Scientist: The target is an ATP-dependent zinc protease from Nitrosomonas sp., possibly just one domain of it: MLEKNDSENLPEAIQDSAKKTCSCDSNLDEETKKKLSDITETRTKTLLGGIENVFLDPPGMEFSARIDTGAQTSSLNALDIVEFERDGKPFVKFNLIHPFTGDKLELTRRLRRHVRIKGRGGRESHRRPVVKIRVVLADIDEQINFTLEDRSRFKHQILIGRNLLQDLAIVDVSRRNVATPKTENSDTASEIK

The starting design is a 63-residue minibinder: QELLEGLTPEEERQYRYYQRMAERYAKRYGGNLEDYREYYDKIFERYVAARRRRRAAAEAAAQ

A model of the two together, with the target as the first chain:
Amino acid sequence: MLEKNDSENLPEAIQDSAKKTCSCDSNLDEETKKKLSDITETRTKTLLGGIENVFLDPPGMEFSARIDTGAQTSSLNALDIVEFERDGKPFVKFNLIHPFTGDKLELTRRLRRHVRIKGRGGRESHRRPVVKIRVVLADIDEQINFTLEDRSRFKHQILIGRNLLQDLAIVDVSRRNVATPKTENSDTASEIK
Amino acid sequence: QELLEGLTPEEERQYRYYQRMAERYAKRYGGNLEDYREYYDKIFERYVAARRRRRAAAEAAAQ
């Protein structure tokens, strides 16, 4: 709401013509240019809540995700992780958990790299594979890296970090499902059999 | 039908992808295809609506 009102007042102030250059009265100073840039940048970013529904491709369905500006990278709950090679190229096979049925959804993705995750007691015992998966979240449509780990103890199977959010989103941590509101009949839409 | 009007080529491809996903998962879990289509239609509606808002905001910022 607030963003639309600001934009309607600014464009006319910027339009300077050669007919007015002789007075030099209408040039914008650097402080005003910065204010306009800040307003424009805010208006073009996607507003997210602290929890959103994100579409992952693969597997081609939505999952509940924690939106976490404090995390540099994104993470995905993955079970039964197996790394292998095919034709000299590294791959990883793993299971996601279907958000409604609880069934395992097997995926195979190119293994992009490993990242080091601190283990219990801070020891270097945990390396996690990284894969690239397409995320669709409101108007954001990006392929990003996900660290695979067993996140079964967490409420949300996906954590979205700054590798998606930076330059694209503003997060209101006090709200949920801002960009991905539930349907009017949430029982029907959320419980596919 | 209005869902399909004014779509970009990318949006048309995405719609067809969602239709395939609906058919795939309805078959896999033995569910009502219409329920799965409704699920993906809602996802698609949000996808298109968000993209249109982004384009409108970008156009306003450029003026």
């Amino acid at each position: 709401m607030l963003e639309k009102n600001d934009s309607e007042n600014l464009p006319e102030a910027i339009q300077d013509s050669a007919k007015k250059t002789c007075s030099c009265d209408s040039n914008l100073d650097e402080e005003t240019k910065k204010k306009l840039s800040d307003i424009t940048e805010t208006r073009t970013k996607t507003l997210l809540g602290g929890i959103e529904n994100v579409f992952l491709d693969p597997p081609g369905m939505e999952f509940s995700a924690r939106i976490d500006t404090g995390a540099q990278t994104s993470s995905l709950n993955a079970l039964d992780i197996v790394e292998f090679e095919r034709d000299g190229k590294p791959f990883v096979k793993f299971n996601l958990i279907h958000p409604f049925t609880g069934d395992k959804l097997e995926l195979t993705r190119r293994l992009r790299r490993h990242v080091r995750i601190k283990g219990r007691g801070g020891r270097e015992s945990h390396r996690r594979p990284v894969v690239k998966i397409r995320v669709v979240l409101a108007d954001i449509d990006e392929q990003i890296n996900f660290t695979l780990e067993d996140r079964s103890r967490f409420k949300h199977q996906i954590l979205i970090g700054r590798n998606l959010l930076q330059d694209l989103a503003i997060v209101d941590v006090s709200r949920r499902n801002v960009a991905t509101p539930k349907t009017e009949n949430s029982d029907t839409a959320s419980e596919i059999k | 039908q209005e869902l399909l009007e004014g779509l970009t080529p990318e949006e048309e491809r995405q719609y067809r992808y969602y239709q395939r996903m609906a058919e795939r998962y309805a078959k896999r879990y033995g569910g009502n295809l219409e329920d799965y289509r409704e699920y993906y239609d809602k996802i698609f509606e949000r996808y298109v609506a968000a993209r249109r808002r982004r384009r409108a905001a970008a156009e306003a910022a450029a003026q």

How does it sit on the target?

Colleague: All the structures and binding effects here are computed, not measured. Two binder helices lie against target strands and loops. On helix 1, Y17 and Y18 rest on target F55, and Y17 hydrogen bonds to target D57. On helix 2, Y39 and Y40 hydrogen bond to the target backbone, while R46 and R54 form salt bridges with target E62 and D139, respectively.

Scientist: What happens with Q to R at position 14 and Y to F at position 25, both in helix 1?

Colleague: Predicted binding is much weaker. Q14 hydrogen bonds to target R134, whereas R14 pairs with target D141 but brings a positive charge near R134. F25 lies against target P59 and G60, without the hydroxyl that bonds to the P59 backbone. This variant cannot separate the two effects.

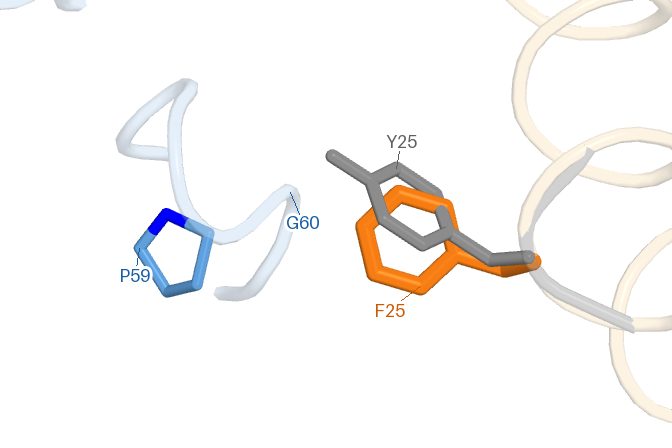
Y to F at position 25 near target P59 and G60, with the old binder laid onto the new pose, the old side chain gray, the new one orange and target residues blue. Each close-up shows one of several predicted models, with close polar atoms joined by dashes; the text follows the consensus of the predictions, so the two can differ.

Scientist: And A to E at position 58, toward the end of helix 2?

Colleague: The modelled interface improves, and E58 enters the parent sequence. Alanine has no lasting contact, and glutamate only grazes target T44, so the contacts hardly explain the gain.

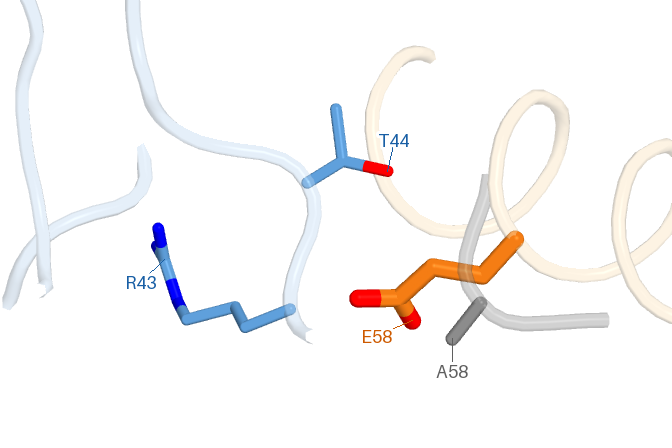
A to E at position 58, with target R43 and T44.

Scientist: What about I to V at position 43 with R to N at position 54?

Colleague: That helix 2 variant is expected to be a much weaker binder. The shorter valine keeps target E62 but no longer reaches F55. N54 hydrogen bonds to target D139 and the T44 backbone, but gives up the salt bridge. Either loss could matter.

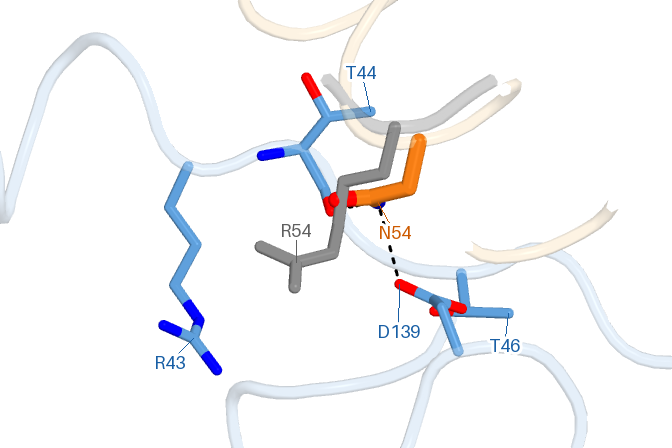
R to N at position 54, with target R43, T44, T46 and D139.

Scientist: How about E to L at position 38 and Y to Q at position 40?

Colleague: The modelled interface deteriorates sharply. L38 loses a faint contact with target T188, and Q40 touches target F55 but lacks tyrosine's bond to the G60 backbone. The binder also shifts: Y17 leaves target F55 and replaces Q14 as the partner of target R134. Substitutions in helix 2 can thus rearrange contacts in helix 1.

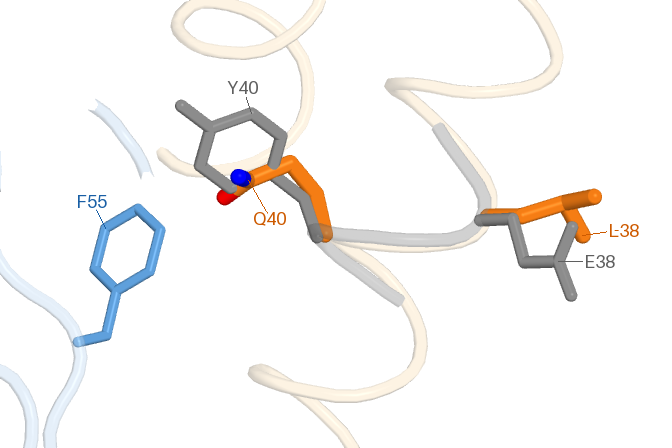
Y to Q at position 40 and E to L at position 38, with target F55 and the old binder laid onto the new pose.

Scientist: What does A to P at position 50 do?

Colleague: It is far less likely to bind, by the model, and has no reliable placement. A50 sits against target A138 and D139. Proline lacks the backbone NH that a helix needs, so it may distort helix 2 at this contact.

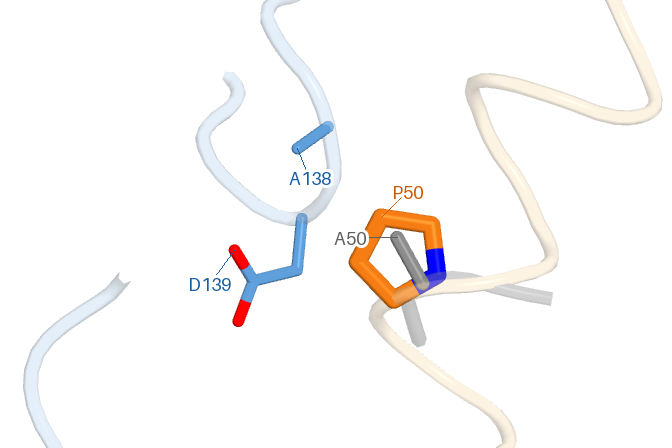
A to P at position 50, laid onto the parent pose by target A138 and D139.

Scientist: And Y to W at position 40 with I to R at position 43?

Colleague: Predicted binding is weaker, and the binder sits differently. W40 loses the backbone bond and only skims target F55 and G60. R43 brushes target F55, E62 and D187, where isoleucine nestles against the first two. These larger side chains may fit poorly, though neither is tested alone.

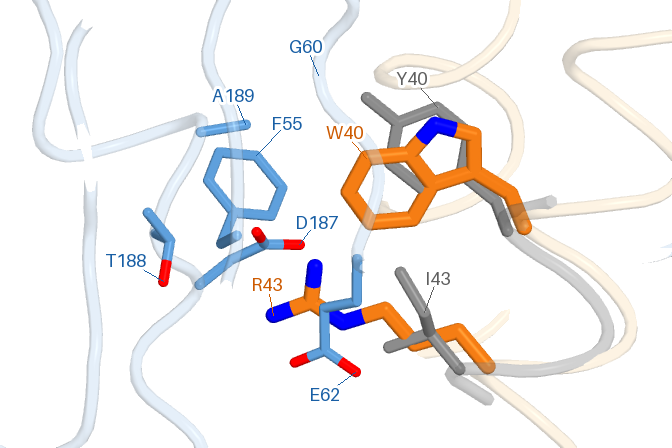
I to R at position 43 and Y to W at position 40, overlaid in the new pose near target F55, G60, E62 and D187.

Scientist: What about A to R at position 50?

Colleague: This is expected to reduce affinity greatly, and no dependable complex emerges. Arginine suits helices, so the likelier problem is its bulk where alanine meets target A138 and D139.

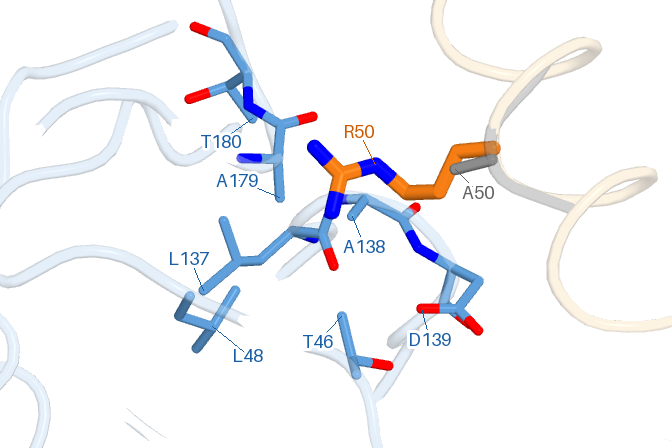
A to R at position 50, laid onto the parent pose near target L137, A138, D139 and T180.

Scientist: And R to F at position 46?

Colleague: Predicted binding is much weaker, with the binder's position left uncertain. From helix 2, R46 pairs with target E62 and lies along T180 and P181. Phenylalanine cannot form that salt bridge, which plausibly accounts for the loss.

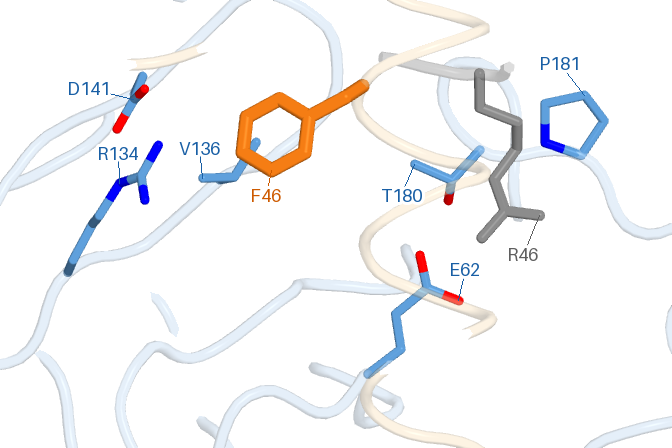
R to F at position 46, laid onto the parent pose near target E62, T180 and P181.

Scientist: What does Y to F at position 40 do alone?

Colleague: By the model, this variant is far less likely to bind, and it finds no convincing placement. The ring remains, but the hydroxyl that bonds to the target G60 backbone is gone. That bond seems important in this parent sequence, although an uncertain structure cannot confirm it.

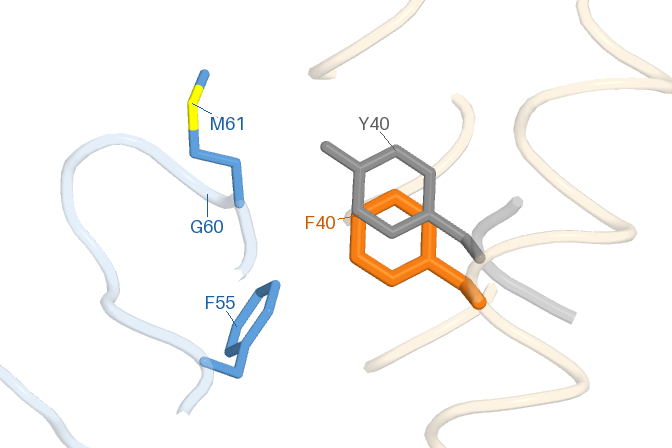
Y to F at position 40, with target F55, G60 and M61.

Scientist: How about E to D at position 38?

Colleague: Predicted binding is about the same, so the parent sequence keeps E38. The shorter acid loses a glancing contact with target T188, which apparently contributes little.

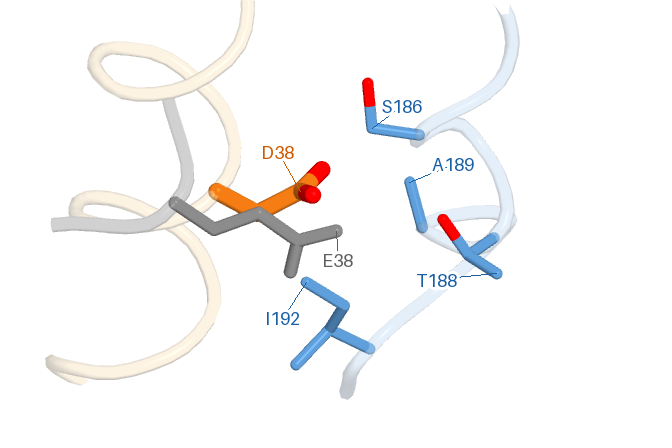
E to D at position 38, with target S186, T188, A189 and I192.

Scientist: And R to D at position 51, also in helix 2?

Colleague: The modelled interface deteriorates greatly, and the binder adopts another pose. R51 lightly touches target D139, while D51 has no stable partner. So small a contact explains little, but a negative charge near D139 may be repelled.

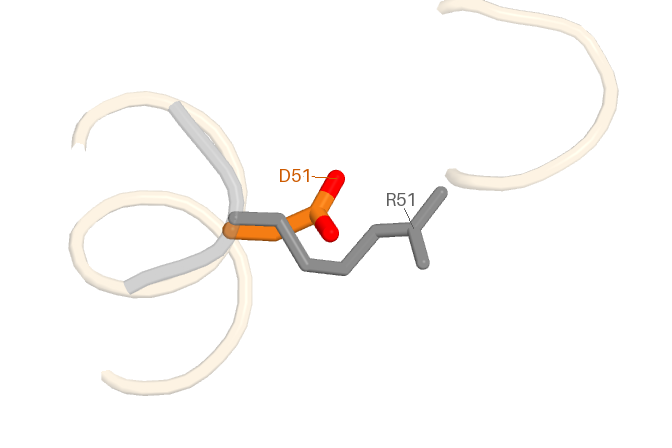
R to D at position 51, with the old binder laid onto the new pose.

Scientist: What happens with Q to K at position 14?

Colleague: It is expected to enhance affinity, and K14 joins the parent sequence. Lysine trades the hydrogen bond to target R134 for a salt bridge with D141, despite R134's nearby positive charge. The binder shifts, so Y25 hydrogen bonds to target D57, Y17 meets target R134, and E10 moves clear of the like-charged target D141, though M21 leaves target G60. Arginine makes the same salt bridge in the earlier variant, which casts suspicion on its accompanying F25 without proving it responsible.

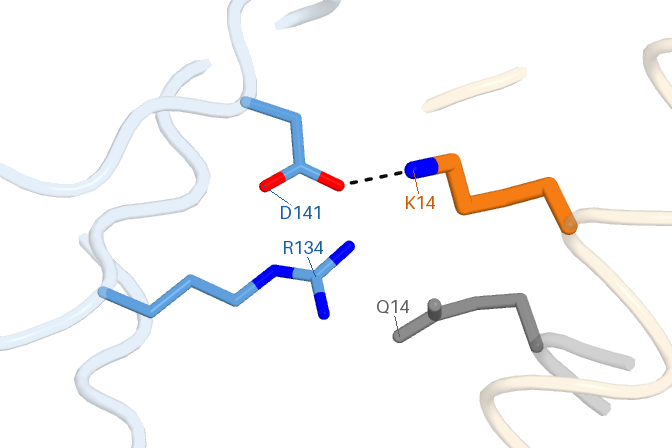
Q to K at position 14, with target R134 and D141.

Scientist: What about K to M at position 14 with Y to F at position 18?

Colleague: Predicted binding is stronger, and both substitutions carry forward. M14 gives up the salt bridge, removes the positive charge beside target R134, and rests on V136 and D141. F18 keeps target F55 and adds V136, while Y25 gains target P58. Better nonpolar coverage of V136 may explain the gain, but the credit belongs to the pair.

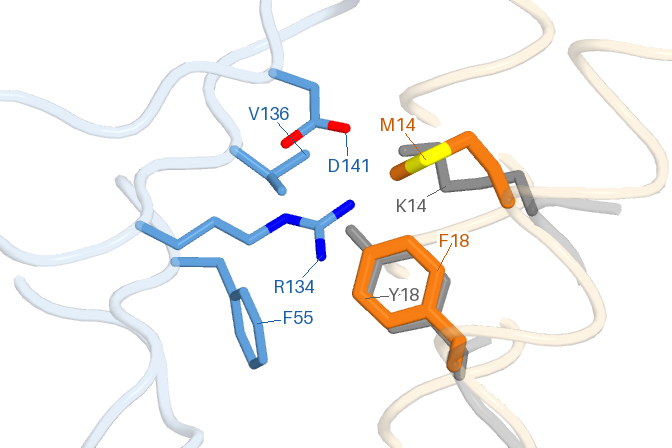
K to M at position 14 and Y to F at position 18, with target F55, R134, V136 and D141.

Scientist: And Y to F at position 40, now with R to S at position 51?

Colleague: Expected affinity is essentially unchanged, and the parent sequence stays. F40 still lies against target F55 and G60 without the backbone bond, and S51 touches target D139 as arginine does. The hydroxyl at position 40 is therefore not always needed. The revised helix 1 may compensate, but an effect of S51 cannot be excluded.

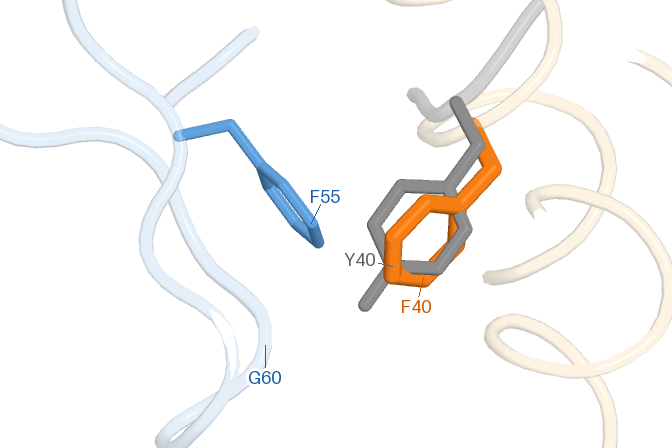
Y to F at position 40, with target F55 and G60.

Scientist: How does Y to K at position 25 fare?

Colleague: It is expected to be a far weaker binder, with no trustworthy pose. Y25 hydrogen bonds to target D57 and covers the stretch from D57 to G60. Lysine could attract the acid, but its flexible chain probably cannot replace the ring's broad contact.

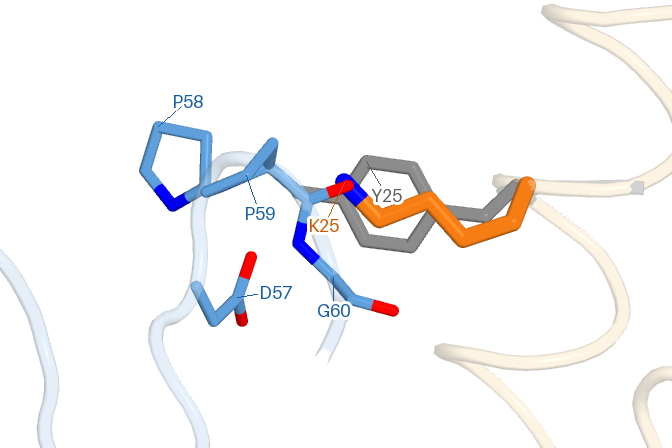
Y to K at position 25, laid onto the parent pose by target D57, P58, P59 and G60.

Scientist: And D to K at position 35, in helix 2?

Colleague: The modelled interface is about as good as before, so D35 stays. A slight contact with target I192 gives way to contact with E191, but no salt bridge forms.

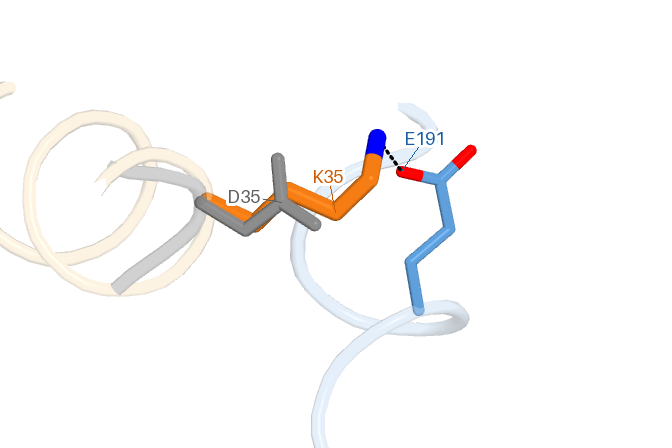
D to K at position 35, with target E191.

Scientist: What about E to R at position 10, in helix 1?

Colleague: Predicted binding hardly changes, and E10 remains. Neither side chain holds a contact with the target in this pose, which probably explains why reversing the charge is tolerated.

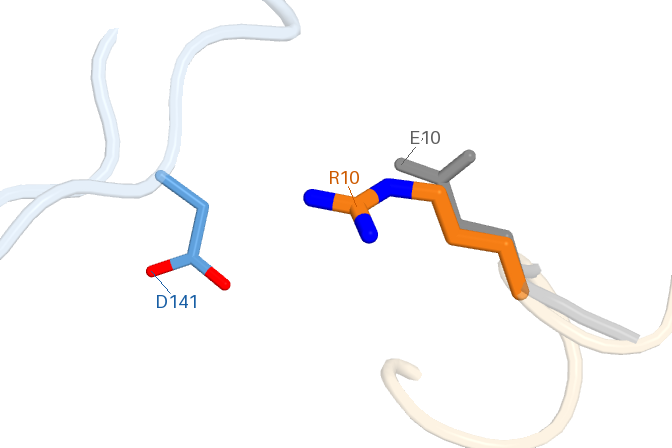
E to R at position 10, with target D141 and the old binder laid onto the new pose.

Scientist: And Y to D at position 36 with E to N at position 58?

Colleague: The pair is expected to reduce affinity sharply. D36 loses tyrosine's contact with target I192. N58 loses target T44, whose backbone E58 hydrogen bonds to in this parent sequence. The binder shifts, parting M14 from target D141 and Y25 from its bond to target D57. Both ends of helix 2 may help steady the pose, but their shares are unresolved.

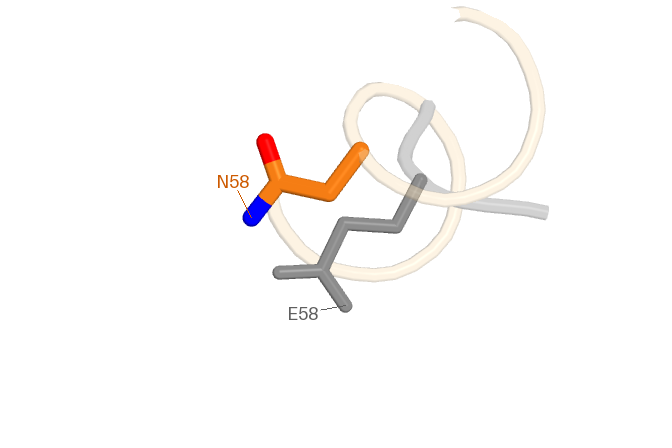
E to N at position 58, with the old binder laid onto the new pose.

Scientist: Which design is best overall?

Colleague: The one with Q to M at position 14, Y to F at position 18 and A to E at position 58: QELLEGLTPEEERMYRYFQRMAERYAKRYGGNLEDYREYYDKIFERYVAARRRRRAAEEAAAQ

Its predicted binding is much stronger than the starting design's, and its interface is modelled with confidence.

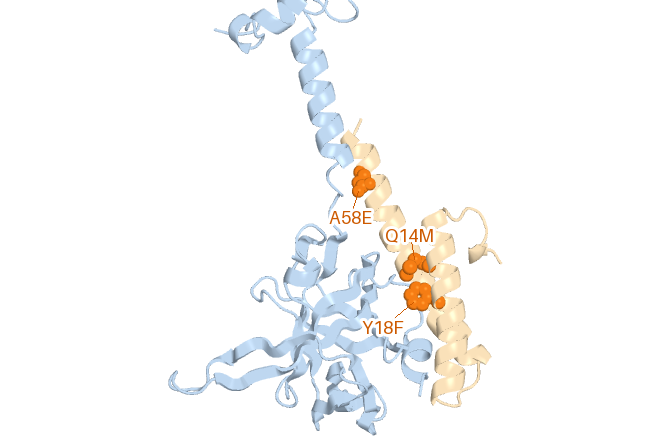
The final complex, with the target pale blue, the binder pale orange and side chains that differ from the start as orange spheres.

Scientist: What does this target want from a binder?

Colleague: On helix 1, the predictions favor nonpolar M14 and F18 together over target V136, aromatic rings at 17 and 18 against target F55, and tyrosine at 25 along target D57 to G60. On helix 2, they favor arginine at 46 facing target E62 and a small, helix-friendly alanine at 50. Tyrosine is the safest choice at 40, since phenylalanine is tolerated in only one setting, and glutamate is favored at 58 near target T44. Aromatic Y36, hydrophobic I43 and positive R54 look worth keeping, though that evidence comes from paired substitutions.

Binder positions 10, 35 and 38 tolerate the single substitutions tried. The predictions argue against proline or arginine at 50, lysine at 25, phenylalanine at 46, and aspartate at 51 beside target D139.